# Mutating a minibinder against the growth inhibitor PemK

The target, PemK from Hyphomicrobiales: MARIPPPEPGLVVRYDFLWPEDAARGLVSGKDRPACVVLVVARPLHPQSPEVILLPITHRPPSPGSFALELPAAEKRRLGLDDERSWIAIEYANREDWPKGLVPVGGRNEGFTYGTLSGPIARQLAELLRAAARARRVTIVPRP

The starting binder, 65 residues long: MELVAERKYGDDASALVFKTDEGYNFLVILDKNGYPQRILVEIDVKDLDKALKILKKFVEELKKQ

Co-folded model of the target and the binder:
Amino acid sequence: MARIPPPEPGLVVRYDFLWPEDAARGLVSGKDRPACVVLVVARPLHPQSPEVILLPITHRPPSPGSFALELPAAEKRRLGLDDERSWIAIEYANREDWPKGLVPVGGRNEGFTYGTLSGPIARQLAELLRAAARARRVTIVPRP
Amino acid sequence: MELVAERKYGDDASALVFKTDEGYNFLVILDKNGYPQRILVEIDVKDLDKALKILKKFVEELKKQ
């Protein structure tokens, strides 16, 4: 029980992420991948596990003009991610009950987290997410 | 959803207040040593004063973590 921390923005986890296009096709299972918590949702009057908003970390390069944040190689090494180029895809989110959908992170990272984004990266992500939301470019898949 | 207010909770926390059909959503922004914390607090109470009282207690508990 104590191996899964409370959620907080910037936390990077291994998660069963479901892309909006796959959800639109009726799929209910995603694919394990690194994902970043960007927002915690709390309902004080309905005490239950908090919900989170997660963004995927992907090797898929962003389309021109889309909102995405490339993770610097040093950030990826610090978090124990692979050495291939990766982006946080900001336009594609899952809303999920914490800690549902988490998968153990193997290796020396016992438990379910890779770590937390550095302050500068977390700030950049927050600014980009705000811009994407204002542009109505964020699609949120609610998970069951 | 309509932004109707902003509240401050000391030097390190604030909330944007959004009115909804079911009550209020609060985007709480808490700065922990330069690291931004963001929590969307959903309170389905239509009386703003009551919702703010619940929010204040939640924010105070959050700061103790």

The site centres on an exposed PemK strand running from Val38 to Ala42. A loop carrying Arg43, Pro44, Leu45 and His46 follows it, and a helical stretch from Gly119 to Arg134 lies alongside. The binder pairs its fourth strand with the target strand through backbone hydrogen bonds, while its helix rests against the loop.

All structures and binding effects described here are computed predictions, and none has been measured. Each mutant is made from, and compared with, the working design, meaning the best design so far.

## P36K and E42I

Do P36K and E42I strengthen the binder's hold on PemK? No, predicted binding stays roughly where it was, and the starting sequence remains the working design.

Both positions lie in the binder's fourth strand. Pro36 only grazes target Pro9, and lysine finds no lasting partner. Binder Glu42 forms salt bridges with target Arg43 and Arg95. Isoleucine gives these up but packs against target Val41 and Arg43, keeping the backbone bond to Ala42. Binder Arg38 and Asp44 also lose hydrogen bonds to target Val40 and His46, respectively. The new nonpolar contact may offset some of these polar losses.

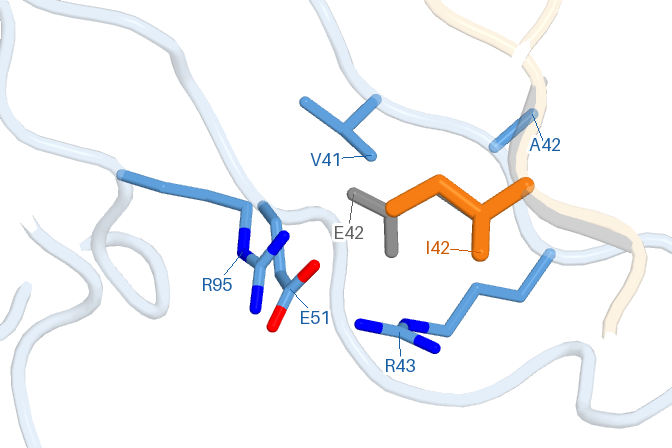
E42I, with the old side chain in gray, the new one in orange, and target residues including Val41, Arg43 and Arg95 in blue. Here and below, any dashes link polar atoms that lie close in one sampled model; only those that persist from model to model count as bonds in the text.

## S14E and V45S

Can I order S14E with V45S without worrying about losing binding? Yes, binding is predicted to improve, and this mutant becomes the working design.

Ser14, in the binder's second strand, has no stable contact with PemK, whereas the longer, negatively charged glutamate forms a salt bridge with target Arg130. In a binder loop, serine gives up the faint contact that Val45 makes with target Leu45. Binder Arg38 also settles against target Pro9. The salt bridge is a tempting explanation, but the paired mutations leave the credit unassigned.

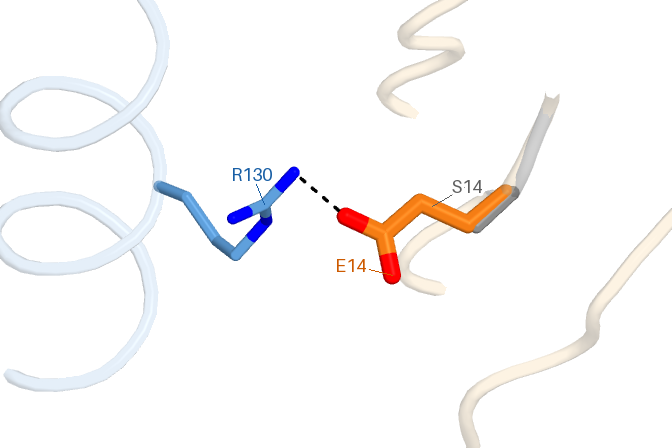
S14E beside target Arg130.

## E14D and R38A

Which binds more tightly, the mutant carrying E14D and R38A or the working design? The working design does, by a wide predicted margin, so it stays.

The mutant cannot be placed reliably on PemK, leaving only the old contacts to reason from. Binder Arg38, in the fourth strand, lies against target Pro9, Val38 and Ala126 and hydrogen-bonds to the backbone of Val38 and Ala122. Alanine's methyl group cannot make such bonds. Aspartate at binder position 14 keeps the charge but has less reach toward target Arg130. Either shortening, or both, could be responsible.

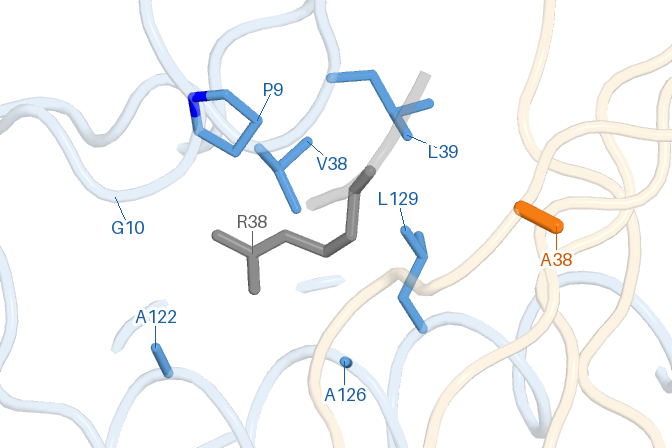
R38A laid onto the earlier pose, near target Pro9, Val38, Ala122 and Ala126.

## V59I

Does V59I tighten the binder's grip? Yes, it strengthens predicted binding and is carried forward.

Position 59 is in the binder's helix, and neither valine nor isoleucine makes a persistent contact with PemK, so the contacts do not explain the gain. The extra carbon might improve packing within the binder itself.

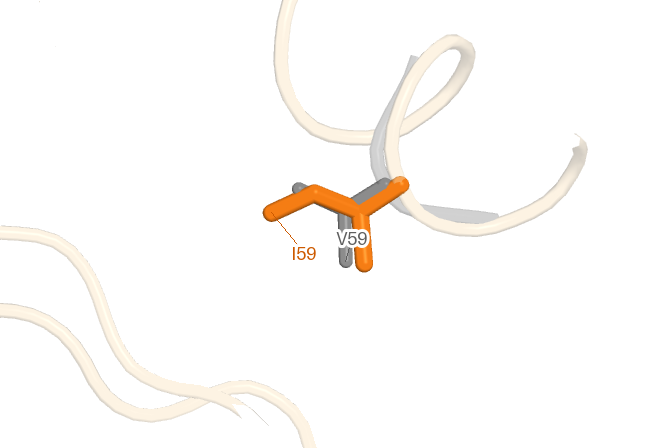
V59I, with no target residue close enough to be drawn.

## G34N and L62V

Can I introduce G34N and L62V without sacrificing binding? Yes, binding is expected to improve, and both join the working design.

Binder loop residue 34 hydrogen-bonds to target Arg123 through its backbone, whether it is glycine or asparagine. Helix residue 62 has no regular target partner before or after. The differences appear elsewhere: binder Asp31 gains a salt bridge with target Arg123, and binder Ile29 takes over from Pro36 in touching target Ala126. This suggests a small adjustment against the target helix, though neither mutation can be singled out as its cause.

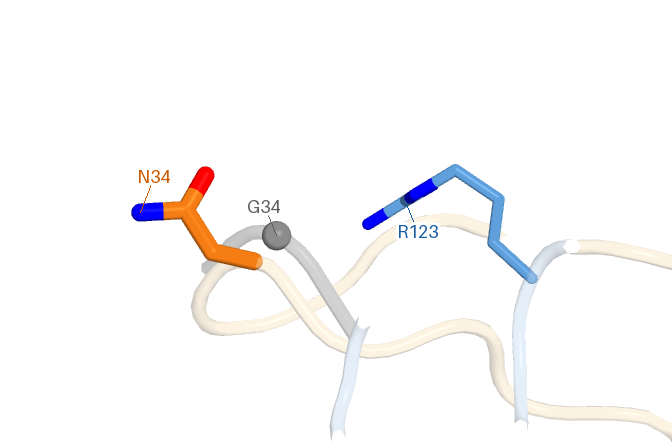
G34N beside target Arg123.

## L27I and V41A

Compare the mutant carrying L27I and V41A with the working design: which holds PemK more tightly? The working design is predicted to bind far better, and both mutations are dropped.

Leu27, in the binder's third strand, touches target Leu39 and Leu129, but isoleucine reaches only Leu39. Binder Val41, in the fourth strand, rests on target Pro44, while the smaller alanine merely brushes Ala42. Binder Glu42, Asp44 and Ile54 also lose contacts with target Val41, His46 and Pro44, respectively. Thinner hydrophobic packing at either mutated position could account for the decline.

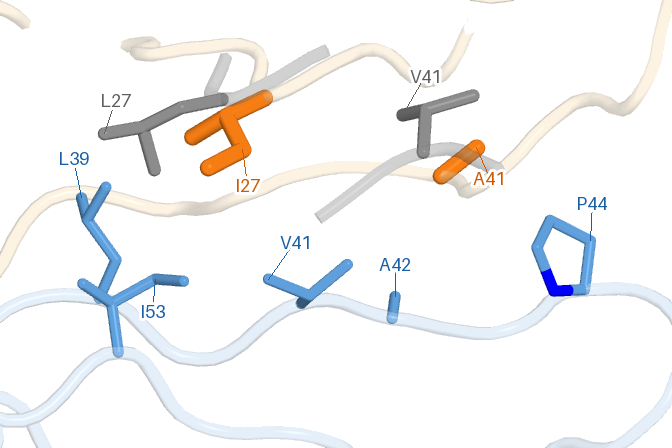
L27I and V41A with target Leu39, Val41, Ala42, Pro44 and Ile53.

## K64A

Does K64A strengthen binding? No, the prediction hardly moves, and the working design keeps Lys64.

This residue sits at the end of the binder's helix, where neither lysine nor alanine engages PemK. Removing a positive charge here appears to matter little.

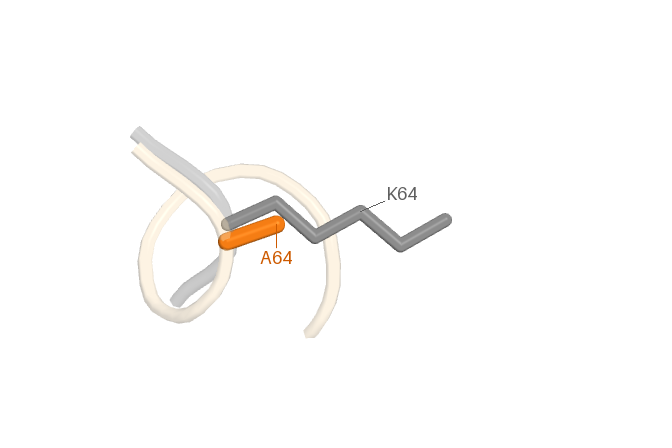
K64A, with no target residue near enough to appear.

## P36F and V41F

Can I order P36F with V41F and expect to keep binding? No, predicted binding falls sharply, and neither is kept.

In the working design's fourth strand, Pro36 nestles against target Ala122 and Arg123, and binder Val41 against target Pro44. The mutant has no dependable bound arrangement. Bulky aromatic rings may not fit where these compact residues sit, and replacing proline also frees a constrained backbone, but the two mutations cannot be judged separately.

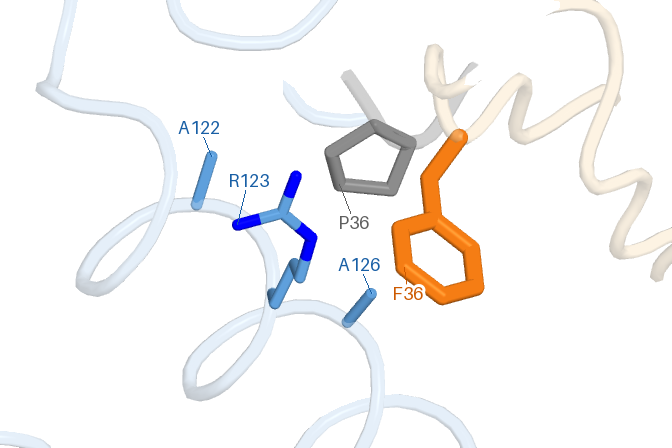
P36F near target Ala122, Arg123 and Ala126.

## L40V

Which binds more tightly, the L40V mutant or the working design? The working design is far ahead in predicted binding, so Leu40 stays.

Binder Leu40 sits in the middle of the paired strand, making backbone hydrogen bonds with target Val40 and Ala42 and packing against target Val41. With valine, the binder's placement becomes uncertain. Valine generally suits strands and offers the same backbone groups, so the likely problem is shape: it is shorter and branches closer to the backbone, and may fail to fill the space that supports the pairing.

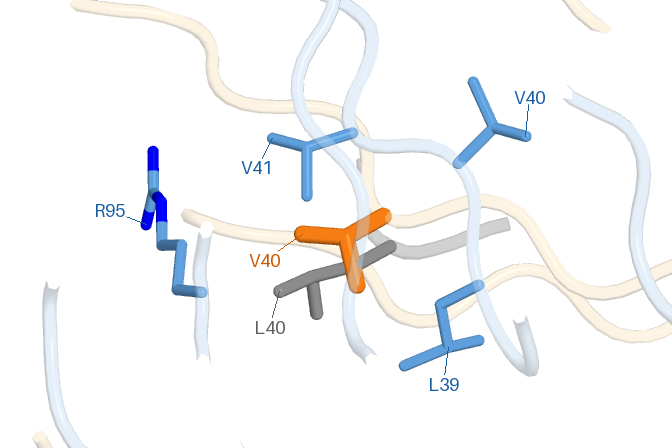
L40V with target Leu39, Val40, Val41 and Arg95.

## V41S

Does V41S improve the binder's hold on the target? No, modelled binding gets much weaker, and valine is retained.

Serine puts a small polar group where binder Val41 meets the nonpolar ring of target Pro44, and no trustworthy complex emerges. This single mutation shows that the fourth-strand position is sensitive in its own right. A need for a medium-sized hydrophobic side chain would also fit the alanine and phenylalanine mutants, although each of those carries a second mutation.

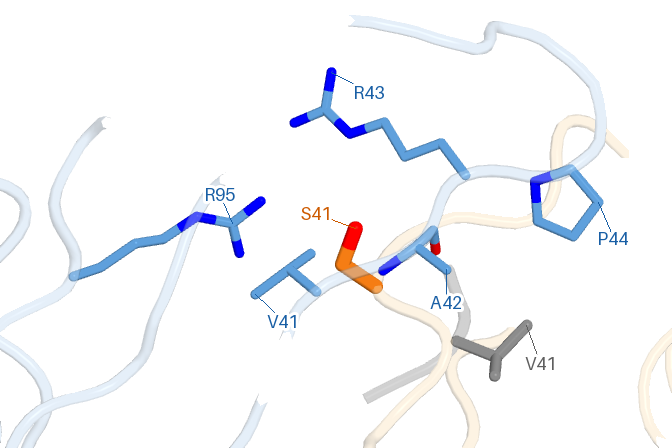
V41S laid onto the earlier pose, near target Ala42, Arg43 and Pro44.

## R38T

Can I make R38T without losing binding? Yes, the prediction is for stronger binding, and Thr38 enters the working design.

Threonine gives up arginine's packing against target Pro9, Val38 and Ala126 and its bond to Ala122, but keeps the hydrogen bonds to the backbone of target Val38 and Val40. Binder Leu40 now packs against target Leu39 and binder Glu14 against target Arg130, while binder Ile29 leaves target Ala126.

Threonine favors strands and, unlike alanine, has a hydroxyl to offer the target backbone. It may therefore secure the pairing without the cost of ordering a long, flexible side chain.

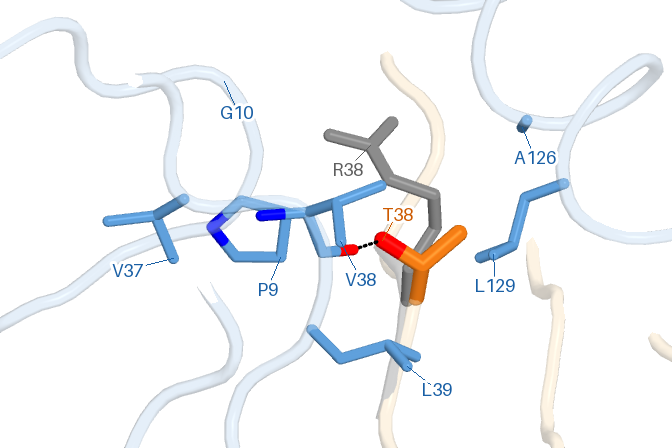
R38T among target Pro9, Val38, Leu39 and Ala126.

## E14S

Set the E14S mutant beside the working design: which binds more tightly? Neither; their predictions look equivalent, and Glu14 stays.

Serine in this second-strand position replaces glutamate's salt bridge and packing with a hydrogen bond to the same target residue, Arg130. Binder Ile29 also regains target Ala126. The negative charge seems dispensable in this setting, which is further reason not to credit the earlier gain to S14E alone.

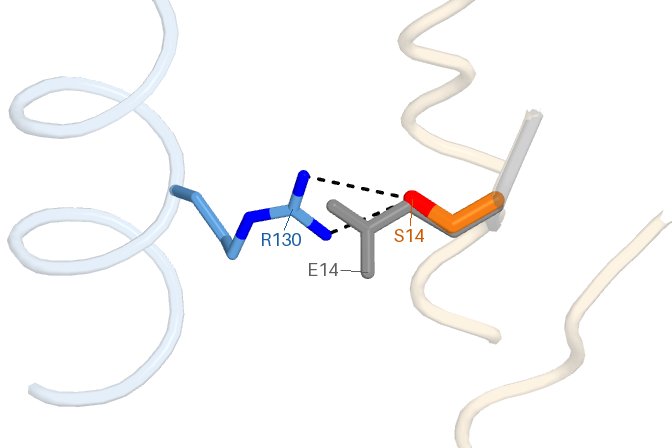
E14S beside target Arg130.

## E2Y and E42I

Do E2Y and E42I strengthen the interaction? No, computed binding remains about level, and neither is adopted.

Glu2, in the binder's first strand, only skims target Arg136, and tyrosine makes no lasting contact. Binder Ile42 again trades the salt bridges with target Arg43 and Arg95 for packing against Arg43, with its backbone bond intact. Binder Ile43 picks up target Leu45, while binder Asp44 loses its bond to target His46. Both mutants containing E42I suggest that packing can stand in for charge here.

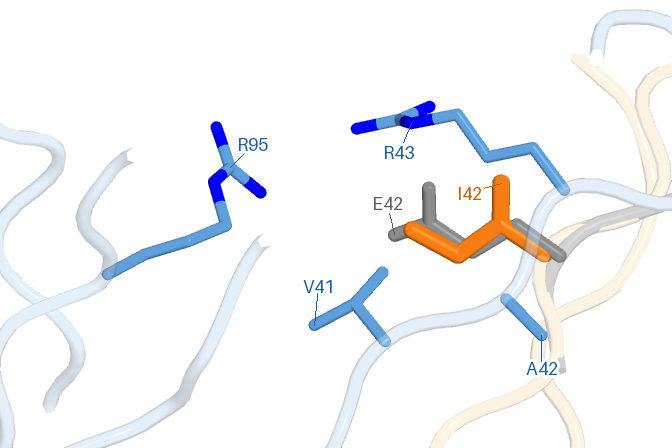
E42I with target Val41, Ala42, Arg43 and Arg95.

## D44P

Can I order D44P without putting binding at risk? Yes, binding is expected to hold steady, though without a gain the working design keeps Asp44.

This binder loop residue hydrogen-bonds to target His46. Proline's side chain cannot do so, and it makes only glancing contact with target Leu45 and His46. Either the bond contributes little or a stiffer loop compensates for its loss.

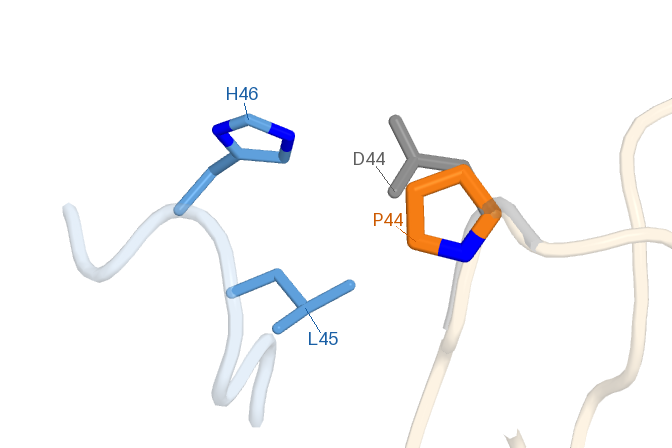
D44P beside target Leu45 and His46.

## E2L and L27Y

Which holds PemK more tightly, the mutant with E2L and L27Y or the working design? Neither is predicted to have the edge, so the working design is unchanged.

Leucine at binder position 2 stays at the fringe of target Arg136, as glutamate does. In the third strand, Tyr27 keeps the contact with target Leu39 and exchanges Leu129 for Ala133. Binder Ile29 and Leu40 gain contacts with target Ala126 and Ile53, respectively, while binder Glu42 loses its packing against target Val41. There appears to be room for a ring at position 27, with gains and losses roughly balancing.

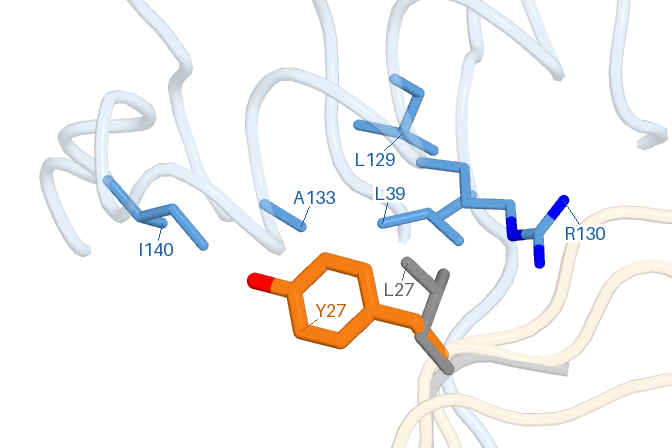
L27Y near target Leu39, Leu129 and Ala133.

## N34D

Does N34D give the binder a firmer hold? No, predicted binding is much the same, and Asn34 remains.

Both residues make the same backbone hydrogen bond from the binder loop to target Arg123. Aspartate adds a negative charge near that arginine, but no salt bridge appears. Since glycine makes the bond too, this contact seems to depend little on the side chain.

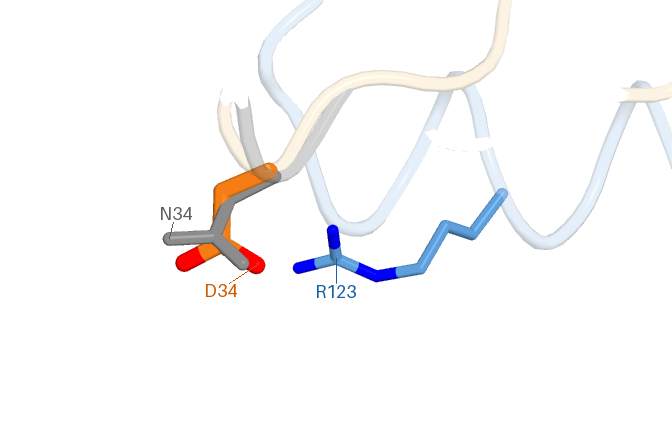
N34D beside target Arg123.

## I39R and D44E

Can I combine I39R and D44E without losing binding? Yes, it is predicted to hold steady, but neither mutation is carried forward.

Binder Ile39, in the fourth strand, lightly touches target Leu39, Val40 and Ala42, whereas arginine packs against Val40. In the binder loop, the longer Glu44 reaches target Arg43 for a salt bridge and rests against His46 instead of hydrogen-bonding to it. Binder Ile29 and Ile43 gain packing contacts, but Leu27, Glu42 and Phe58 lose some, so the changes may simply cancel.

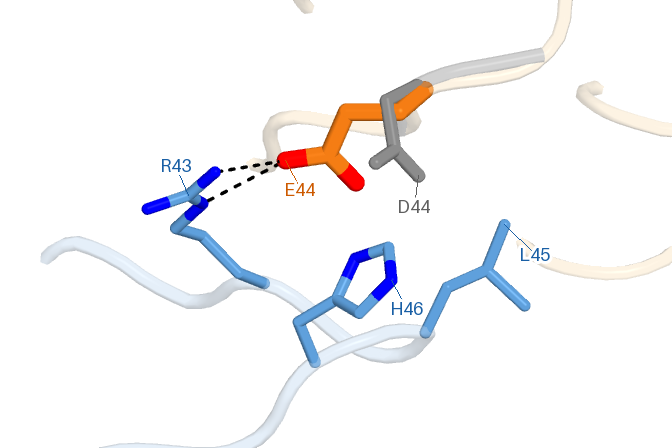
D44E with target Arg43, Leu45 and His46.

## What PemK wants from a binder

The best design carries S14E, G34N, R38T, V45S, V59I and L62V. It is predicted to bind far better than the starting binder, and its interface is modelled with confidence.

Its sequence is: MELVAERKYGDDAEALVFKTDEGYNFLVILDKNNYPQTILVEIDSKDLDKALKILKKFIEEVKKQ

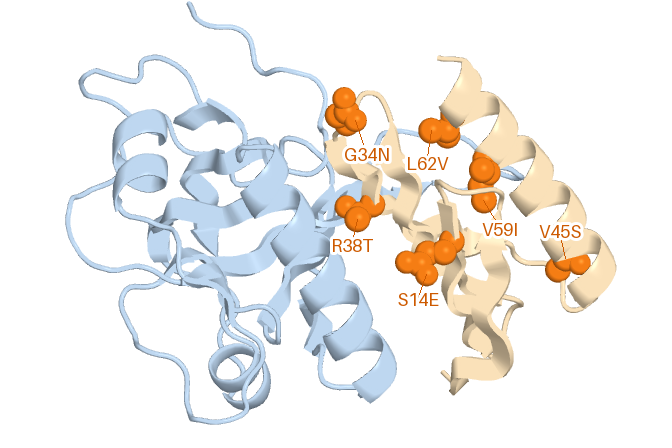
The final complex, with PemK in pale blue, the binder in pale orange and side chains that differ from the start as orange spheres.

The predictions favor a binder strand whose positions 38, 40 and 42 pair with the backbone of target Val40 and Ala42. Along that strand they prefer threonine at 38, to hydrogen-bond to the backbone of target Val38; leucine at 40, against target Leu39 and Val41; and valine at 41, against target Pro44.

Hydrophobic contacts flank this core. Binder Leu27 covers target Leu39 and Leu129, and tyrosine appears acceptable in its place. Binder Ile43, Ile54 and Phe58 gather around target Pro44, while binder Tyr35 lies at the start of the target helix, although no mutant tests these positions. Away from the contacts, isoleucine is favored over valine at binder position 59.

Acidic binder residues complement PemK's arginines, but the predictions tolerate uncharged replacements at 14, 42 and 44. They argue most clearly against shortening binder Leu40 to valine or turning binder Val41 into serine. They also disfavor, on the evidence of paired mutations only, E14D with R38A, L27I with V41A, and P36F with V41F. Above all, they favor preserving the close hydrophobic fit in the middle of the paired strand.